Reviewing edits to a helical minibinder against a bacterial peptidyl-prolyl isomerase

The target is a peptidyl-prolyl cis-trans isomerase from Pseudomonadota, an enzyme family that speeds the flipping of peptide bonds next to proline. The binder is a 64-residue helical minibinder that meets the target mostly through its first helix.

Target sequence: MKFSRRQALAMVAAVSLSGMLQLAQAADAPQVLLKTSMGDIVLELNQEKAPKSVENFVQYVKSGQYNGTIFHRVIDGFMIQGGGFDKDMKEKATRAPIQNEAANGLKNDIYTIAMARTSAPHSATAQFFINTANNSMLNYPSRDGWGYAVFGKVIKGSEVVDKIKNVSTGNRGGHQNVPTTPVIIESATVIN

Starting design: MEIDDFTEEELEELEEYLRQMYLWFLMMKFNTTDPEEKKELQKEAEEIMKKYKEVREKLKKKRQ

Modelled complex:
């Protein structure tokens, strides 16, 4: 069979593109272990689709920001939110906010992790939530034109998330839906 | 159109829509720092919850 120059260049380009795609697919997504007072949760972070959110979250993990924080808001059938307050409901200082990456195509499906924020779209800092239902109303563009940026998912310990979502809650320190027994993030560590 | 005329399927769709609306306003309320915005979001959430409960009661009756 005789190959034209065009066919040979197309085969080289196809191999190079496939190799680049394989390297991108083979690159390990960051994994974070949350050791909680109710068990362990392992997160896989989508650095490809949410690079700023993942970088931000990993920096907080590595600096020990999440150690001793709680899941301070728990709503069964919705989500569990944490990373902003200690067990005494004292807010921890944060770095500058990040750009909202909610337009990344990732959905607020059950067991995904997303950045919490104020009504300002680019206001996320340390707080995050784990979806305990398919929360499609939070997906970009949502009702506010922005939505909530998913940046990863639970790959181990979804049963721990299910236990946390069911805890008794009440009002504490001007916040609603606060676990009556603190659910503590004892440590957060990058494990790969 | 009155909700008494809705089919079970239409009521199920409305129930889910209202649930999602409620949770969206709740999420915004939790994370706003402006007290007047928080108050308005609370009022919206309460109005939606009232409609949601009405739809759930209609569904309960249709399923009996």
């Amino acid at each position: 069979m005789k190959f034209s120059r065009r066919q040979a260049l197309a085969m080289v380009a196809a191999v190079s593109l496939s190799g680049m795609l394989q390297l991108a697919q083979a690159a390990d997504a960051p994994q974070v272990l949350l050791k909680t007072s109710m068990g362990d949760i392992v997160l896989e972070l989508n650095q490809e689709k949410a690079p700023k959110s993942v970088e931000n979250f990993v920096q907080y993990v590595k600096s020990g920001q999440y150690n001793g924080t709680i899941f301070h808001r728990v709503i069964d059938g919705f989500m569990i939110q944490g990373g902003g307050f200690d067990k005494d409901m004292k807010e921890k200082a944060t770095r500058a906010p990040i750009q909202n990456e909610a337009a990344n195509g990732l959905k607020n499906d059950i067991y995904t992790i997303a950045m919490a924020r104020t009504s300002a779209p680019h206001s996320a800092t340390a707080q995050f939530f784990i979806n305990t239902a398919n929360n499609s109303m939070l997906n970009y563009p949502s009702r506010d034109g922005w939505g909530y940026a998913v940046f990863g998912k639970v790959i181990k310990g979804s049963e721990v998330v299910d236990k946390i979502k069911n805890v008794s809650t009440g009002n504490r320190g001007g916040h609603q839906n606060v676990p009556t027994t603190p659910v503590i993030i004892e440590s957060a560590t990058v494990i790969n | 159109m009155e909700i008494d005329d809705f089919t079970e399927e239409e009521l199920e769709e409305l129930e889910e829509y209202l649930r999602q609306m409620y949770l969206w306003f709740l999420m915004m309320k939790f994370n706003t720092t402006d007290p007047e915005e928080k108050k308005e979001l609370q009022k919206e959430a309460e109005e939606i919850m009232k409609k949601y409960k009405e739809v759930r009661e209609k569904l309960k009756k249709k399923r009996q």

The site on the target mixes greasy and polar ground. I75, F78, F129, M137 and Y148 offer hydrophobic surface, while H72, R73, Q81, Q127, N134, N135, S136, S142 and R143 offer charge or hydrogen bonds, and the loop around S119 lines one edge. Everything said here about effects rests on structures predicted by computer and judged at the modelled interface; none of it is a laboratory measurement. The starting design is the first incumbent, and each trial edits whichever design is the incumbent at that point.

Trial 1 makes the edits Q20I/M27L on the binder's first helix. Q20 hydrogen-bonds to the target's S136 and packs against its M137; M27 packs against the target's F78, M79, F129 and Y148. The double edit is expected to be a much weaker binder, and the incumbent stays. The model no longer places the binder reliably, so there are no new contacts to read. Isoleucine cannot replace glutamine's hydrogen bond, which may be part of the cause, but the two edits are not separated.

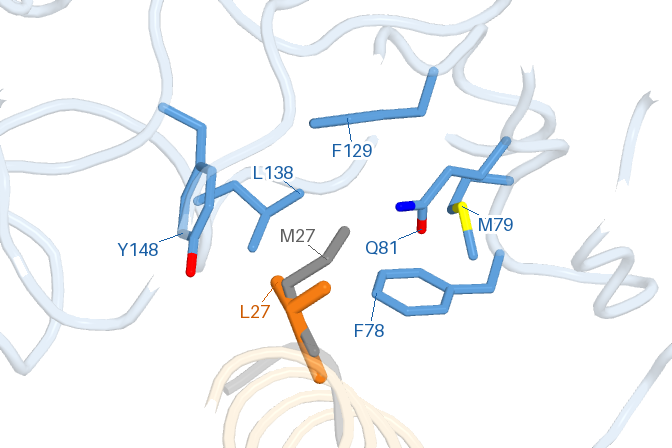
Close-up of M27L, with the old side chain gray, the new one orange and the target's F78, M79, Q81, F129, L138 and Y148 blue. The close-ups each come from a single predicted structure, whose polar contacts are dashed; the discussion ignores those that don't recur across predictions.

Trial 2 makes F30E/N31F near the end of the same helix. F30 lies against the target's R73, I75 and Q176, and N31 hydrogen-bonds to the target's Q81. The pair is predicted to be strongly deleterious, so neither edit is kept. Again no dependable placement remains. Glutamate could in principle attract R73, but it gives up the aromatic ring, and that is probably a poor exchange.

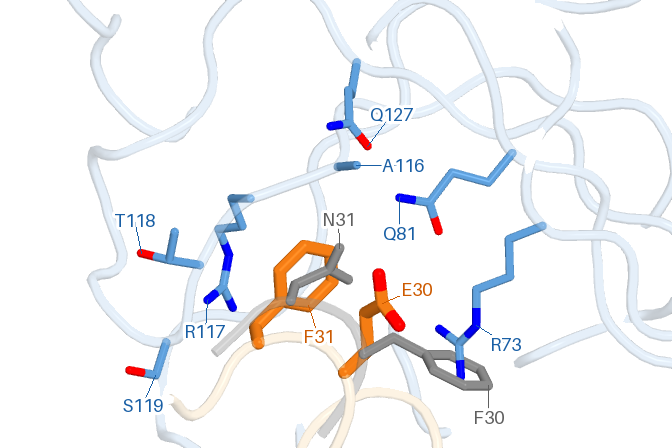
Close-up of F30E and N31F beside the target's R73, Q81, A116, R117, T118, S119 and Q127.

Trial 3 makes F25Y/N31G. F25 only grazes the target's R143, and N31 still holds its hydrogen bond to Q81. This version is predicted to be beneficial and becomes the incumbent, carrying both edits. Y25 touches R143 as lightly as before. G31 loses the side-chain bond to Q81, but its backbone now hydrogen-bonds with the backbone of the target's S119, while M27 no longer packs against M79. The new backbone bond is a plausible source of the gain, though F25Y cannot be ruled out.

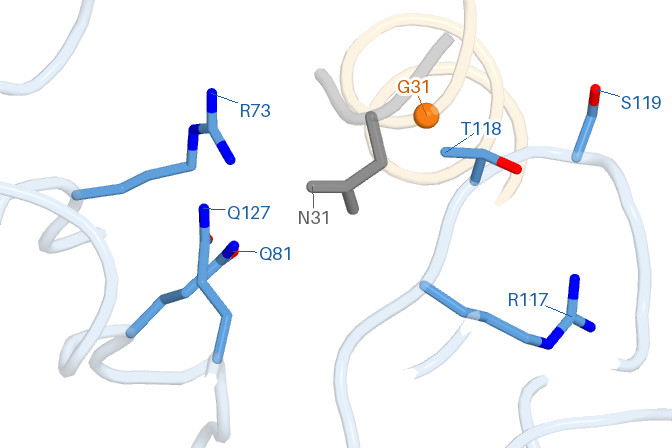
Close-up of N31G beside the target's R73, Q81, R117, T118, S119 and Q127.

Trial 4 makes M21Y/W24Q. M21 has only slight contact with the target's R143, while W24 packs against M137, R143 and D144. The modelled interaction gets weaker, and the incumbent stands. Y21 now packs against R143, and Q24 hydrogen-bonds to S142, R143 and the backbone of M137, yet Q20 loses its own bond to that backbone. The added polar contacts do not make up the difference, perhaps because glutamine is much smaller than tryptophan.

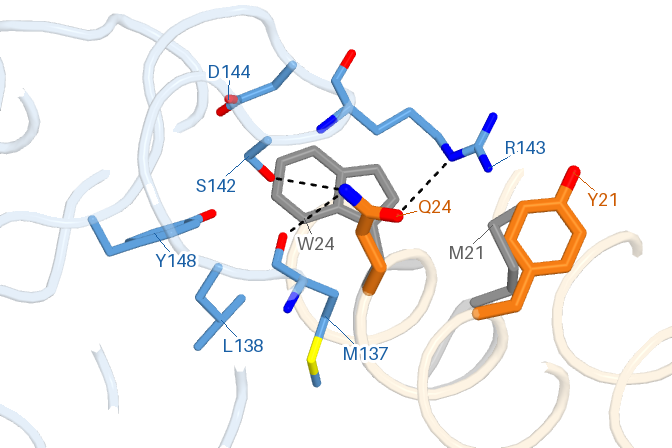
Close-up of M21Y and W24Q beside the target's M137, L138, S142, R143, D144 and Y148.

Trial 5 makes W24Y/M28Y. W24 has the packing just described, and M28 makes marginal contact with the target's Y148. The result is a predicted loss, and both edits are dropped. Y24 keeps M137 and R143 but not D144; Y28 reaches S119 and D144, and M27 regains M79. Q20 again loses the M137 backbone. Tyrosine is aromatic but smaller than tryptophan, so bulk at position 24 may matter, though M28Y could also contribute.

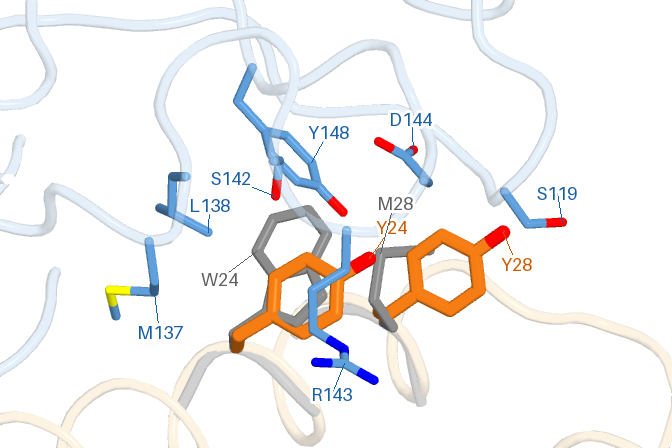
Close-up of W24Y and M28Y, with the old binder laid onto the new pose, beside the target's S119, M137, L138, S142, R143, D144 and Y148.

Trial 6 makes Q20E/F30I. Q20 hydrogen-bonds to S136 and to the backbone of M137, besides packing on M137; F30 packs against R73 and I75. The pair is expected to be a far weaker binder, and the incumbent is unchanged. E20 keeps S136 but not the backbone bond, and I30 keeps R73 but not I75. Isoleucine is greasy but not aromatic, which hints that position 30 needs a ring rather than grease alone.

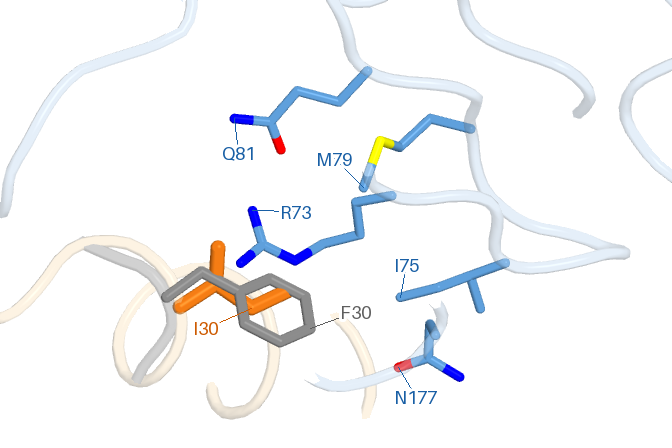
Close-up of F30I beside the target's R73, I75, M79, Q81 and N177.

Trial 7 makes W24E/Y25W. W24 packs on M137, R143 and D144, while Y25 just brushes R143. The modelled interaction weakens, so the incumbent remains. E24 forms a salt bridge with R143 and a hydrogen bond to its backbone, and W25 now packs on R143, but Q20 once more loses the M137 backbone. Even a well-matched charge seems not to repay the loss of tryptophan's large surface.

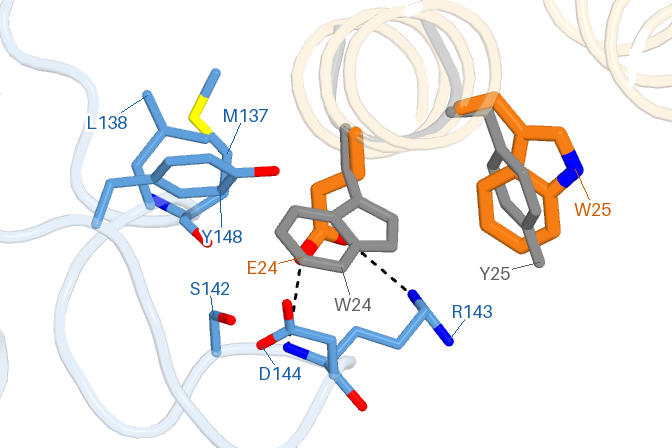
Close-up of W24E and Y25W beside the target's M137, L138, S142, R143, D144 and Y148.

Trial 8 makes Q20M/L23I. Q20 has its bonds to S136 and the M137 backbone, and L23 packs against the target's F78 and M137. This combination is predicted to be harmful and is not carried forward. M20 keeps only its packing on M137, and I23 keeps only F78. R19 picks up a bond to the backbone of N134, and the backbone of G31 one to S119. Methionine's lack of polar groups explains the bonds lost at position 20.

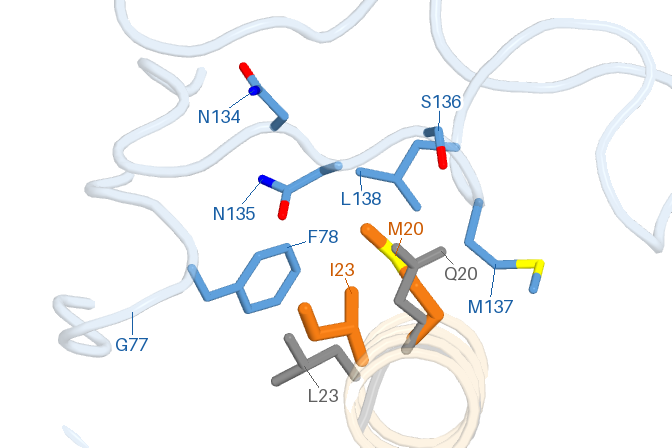
Close-up of Q20M and L23I beside the target's G77, F78, N134, N135, S136, M137 and L138.

Trial 9 makes L23G/E47G. L23 packs on F78 and M137; E47, on the second helix, has no lasting contact with the target. The pair is predicted to be helpful and becomes the new incumbent. G23 hardly meets F78, but Y17 now packs on M137, and R19 hydrogen-bonds to N135 and to the backbone of N134. Glycine's small size may let neighbouring residues settle closer, although E47G could have a share that the contacts do not show.

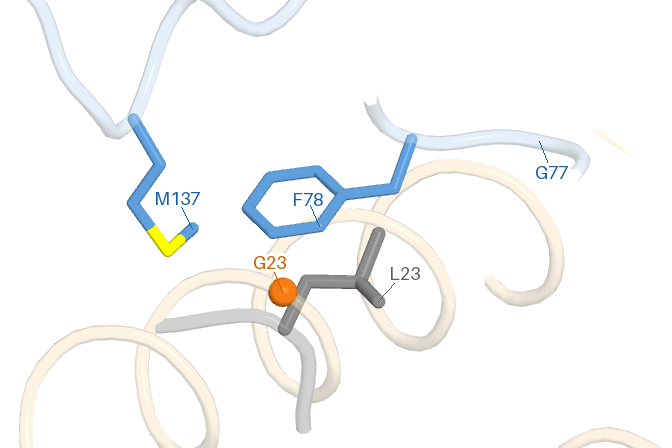
Close-up of L23G beside the target's G77, F78 and M137.

Trial 10 makes F30K/T33S. F30 packs on R73 and I75, and T33, in the loop between the helices, has no lasting contact. The edited design is expected to be a much weaker binder, and the incumbent holds. No trustworthy placement survives. Lysine brings a positive charge towards the positive R73 and loses the ring, so it is the likelier culprit.

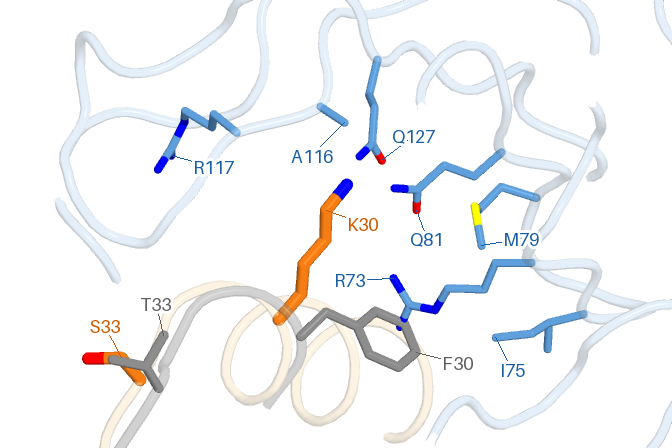
Close-up of F30K and T33S beside the target's R73, I75, M79, Q81, A116, R117 and Q127.

Trial 11 makes M21L/F30Y. M21 packs on the target's M137 and R143, and F30 on R73 and I75. The modelled interaction gets stronger, and both edits enter the incumbent. L21 keeps the same two contacts. Y30 still packs on R73, adds packing on Q81, and hydrogen-bonds to H72, Q81 and Q127, while the backbone of L26 gains a bond to R73. Tyrosine keeps the ring and adds a polar hydroxyl, which probably suits this polar patch; the share due to M21L is unknown.

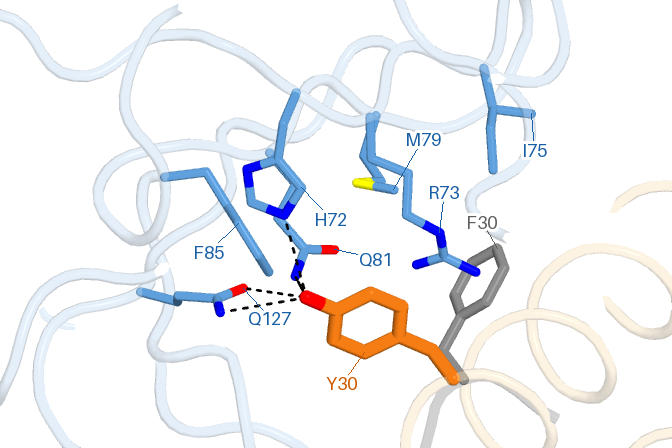
Close-up of F30Y beside the target's H72, R73, I75, M79, Q81, F85 and Q127.

Trial 12 makes E16L/R19F. E16 lightly touches the target's N134; R19 hydrogen-bonds to N135 and to the backbones of G77 and N134. A predicted loss follows, and the incumbent stays. L16 has no steady contact, and F19 only packs on G77. Q20 gains a bond to the N134 backbone but loses its packing on N135 and its bonds to the backbones of S136 and M137. Phenylalanine cannot form arginine's side-chain hydrogen bonds, a likely cost here.

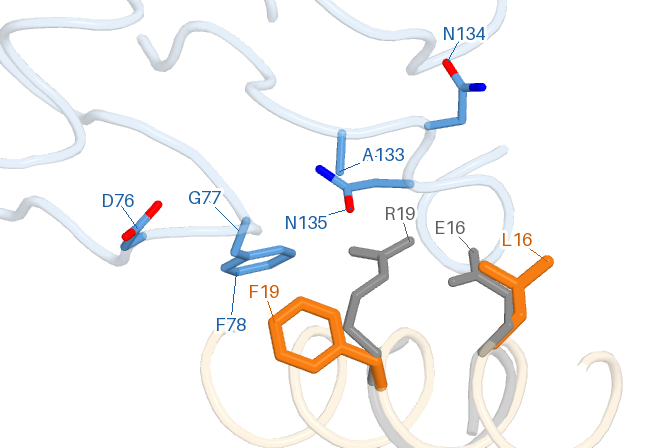
Close-up of E16L and R19F beside the target's D76, G77, F78, A133, N134 and N135.

Trial 13 makes L21V/L26V. L21 packs on M137 and R143; L26 packs on I75, and its backbone hydrogen-bonds to R73. The double edit is expected to be a weaker binder and is set aside. V21 loses R143, V26 keeps I75 but not the backbone bond, and Q20 no longer packs on N135. Valine is smaller than leucine, which may account for the lost reach at position 21.

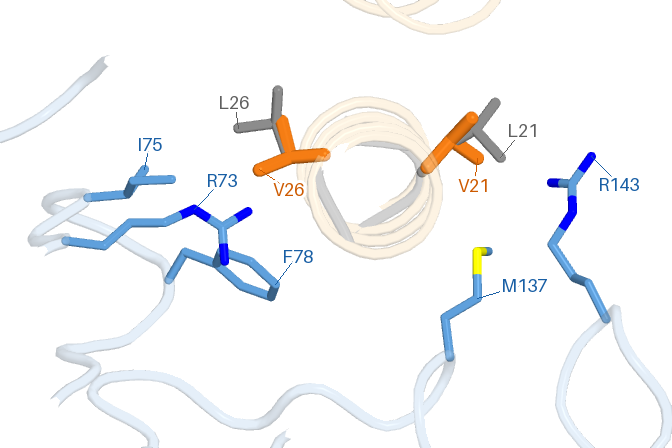
Close-up of L21V and L26V beside the target's R73, I75, F78, M137 and R143.

Trial 14 makes L26P/Y30S. L26 has the contacts just given, and Y30 packs on R73 and Q81 while hydrogen-bonding to H72, Q81 and Q127. The pair is predicted to be severely deleterious, leaving the incumbent in place. The binder has no reliable modelled position. Proline tends to disrupt helices and serine has no ring, so either edit could be responsible.

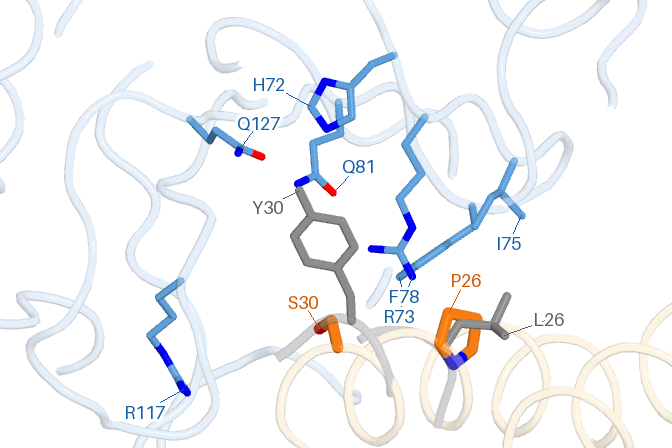
Close-up of L26P and Y30S beside the target's H72, R73, I75, F78, Q81, R117 and Q127.

Trial 15 makes M28K/Y30K. M28 packs on the target's Y148, and Y30 holds its ring of contacts around R73 and Q81. The modelled interaction becomes much weaker, and the incumbent is kept. The predicted placement is again unreliable. As before, lysine at position 30 sets a positive charge near R73, though M28K may add to the damage.

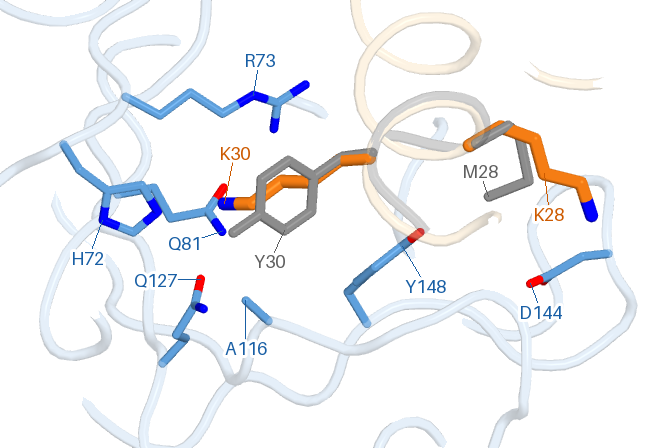
Close-up of M28K and Y30K, with the variant laid onto the earlier design's pose, beside the target's H72, R73, Q81, A116, Q127, D144 and Y148.

The best design overall is therefore the one from trial 11, carrying M21L/L23G/F25Y/F30Y/N31G/E47G, and it is predicted to bind far better than the start.

Final design: MEIDDFTEEELEELEEYLRQLYGWYLMMKYGTTDPEEKKELQKEAEGIMKKYKEVREKLKKKRQ

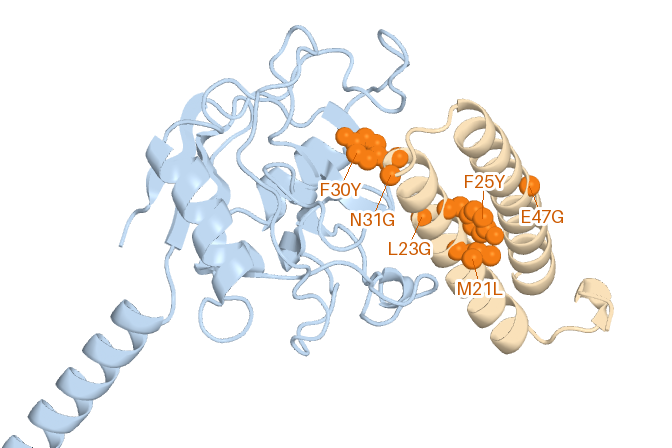
The whole final complex, with the target pale blue, the binder pale orange and the side chains that differ from the start shown as orange spheres.

What the predictions favor is a first helix with a distinct job at each position. Position 30 gives the most consistent signal: it wants an aromatic ring, preferably tyrosine, which can meet R73 and hydrogen-bond to H72, Q81 and Q127. Glutamate, isoleucine, lysine and serine all accompany large predicted losses there, though always beside a second edit. Position 24 favors tryptophan against M137 and R143; glutamine, tyrosine and glutamate all fare worse, even when they add polar contacts. Position 20 favors glutamine, able to bond with S136 and nearby backbone, over isoleucine, glutamate or methionine. Arginine at 19 suits the N134 and N135 edge, and leucine at 21 and 26 looks better than valine. Methionine at 27 fills the greasy area formed by F78, F129 and Y148. Glycine is welcome at 23 and 31, where a small residue goes with better contacts nearby or a backbone bond to S119. The things to avoid are positive charge beside R73, proline within the helix, and trading large packing surfaces for extra hydrogen bonds. Because every trial pairs two edits, these preferences are best tested one position at a time.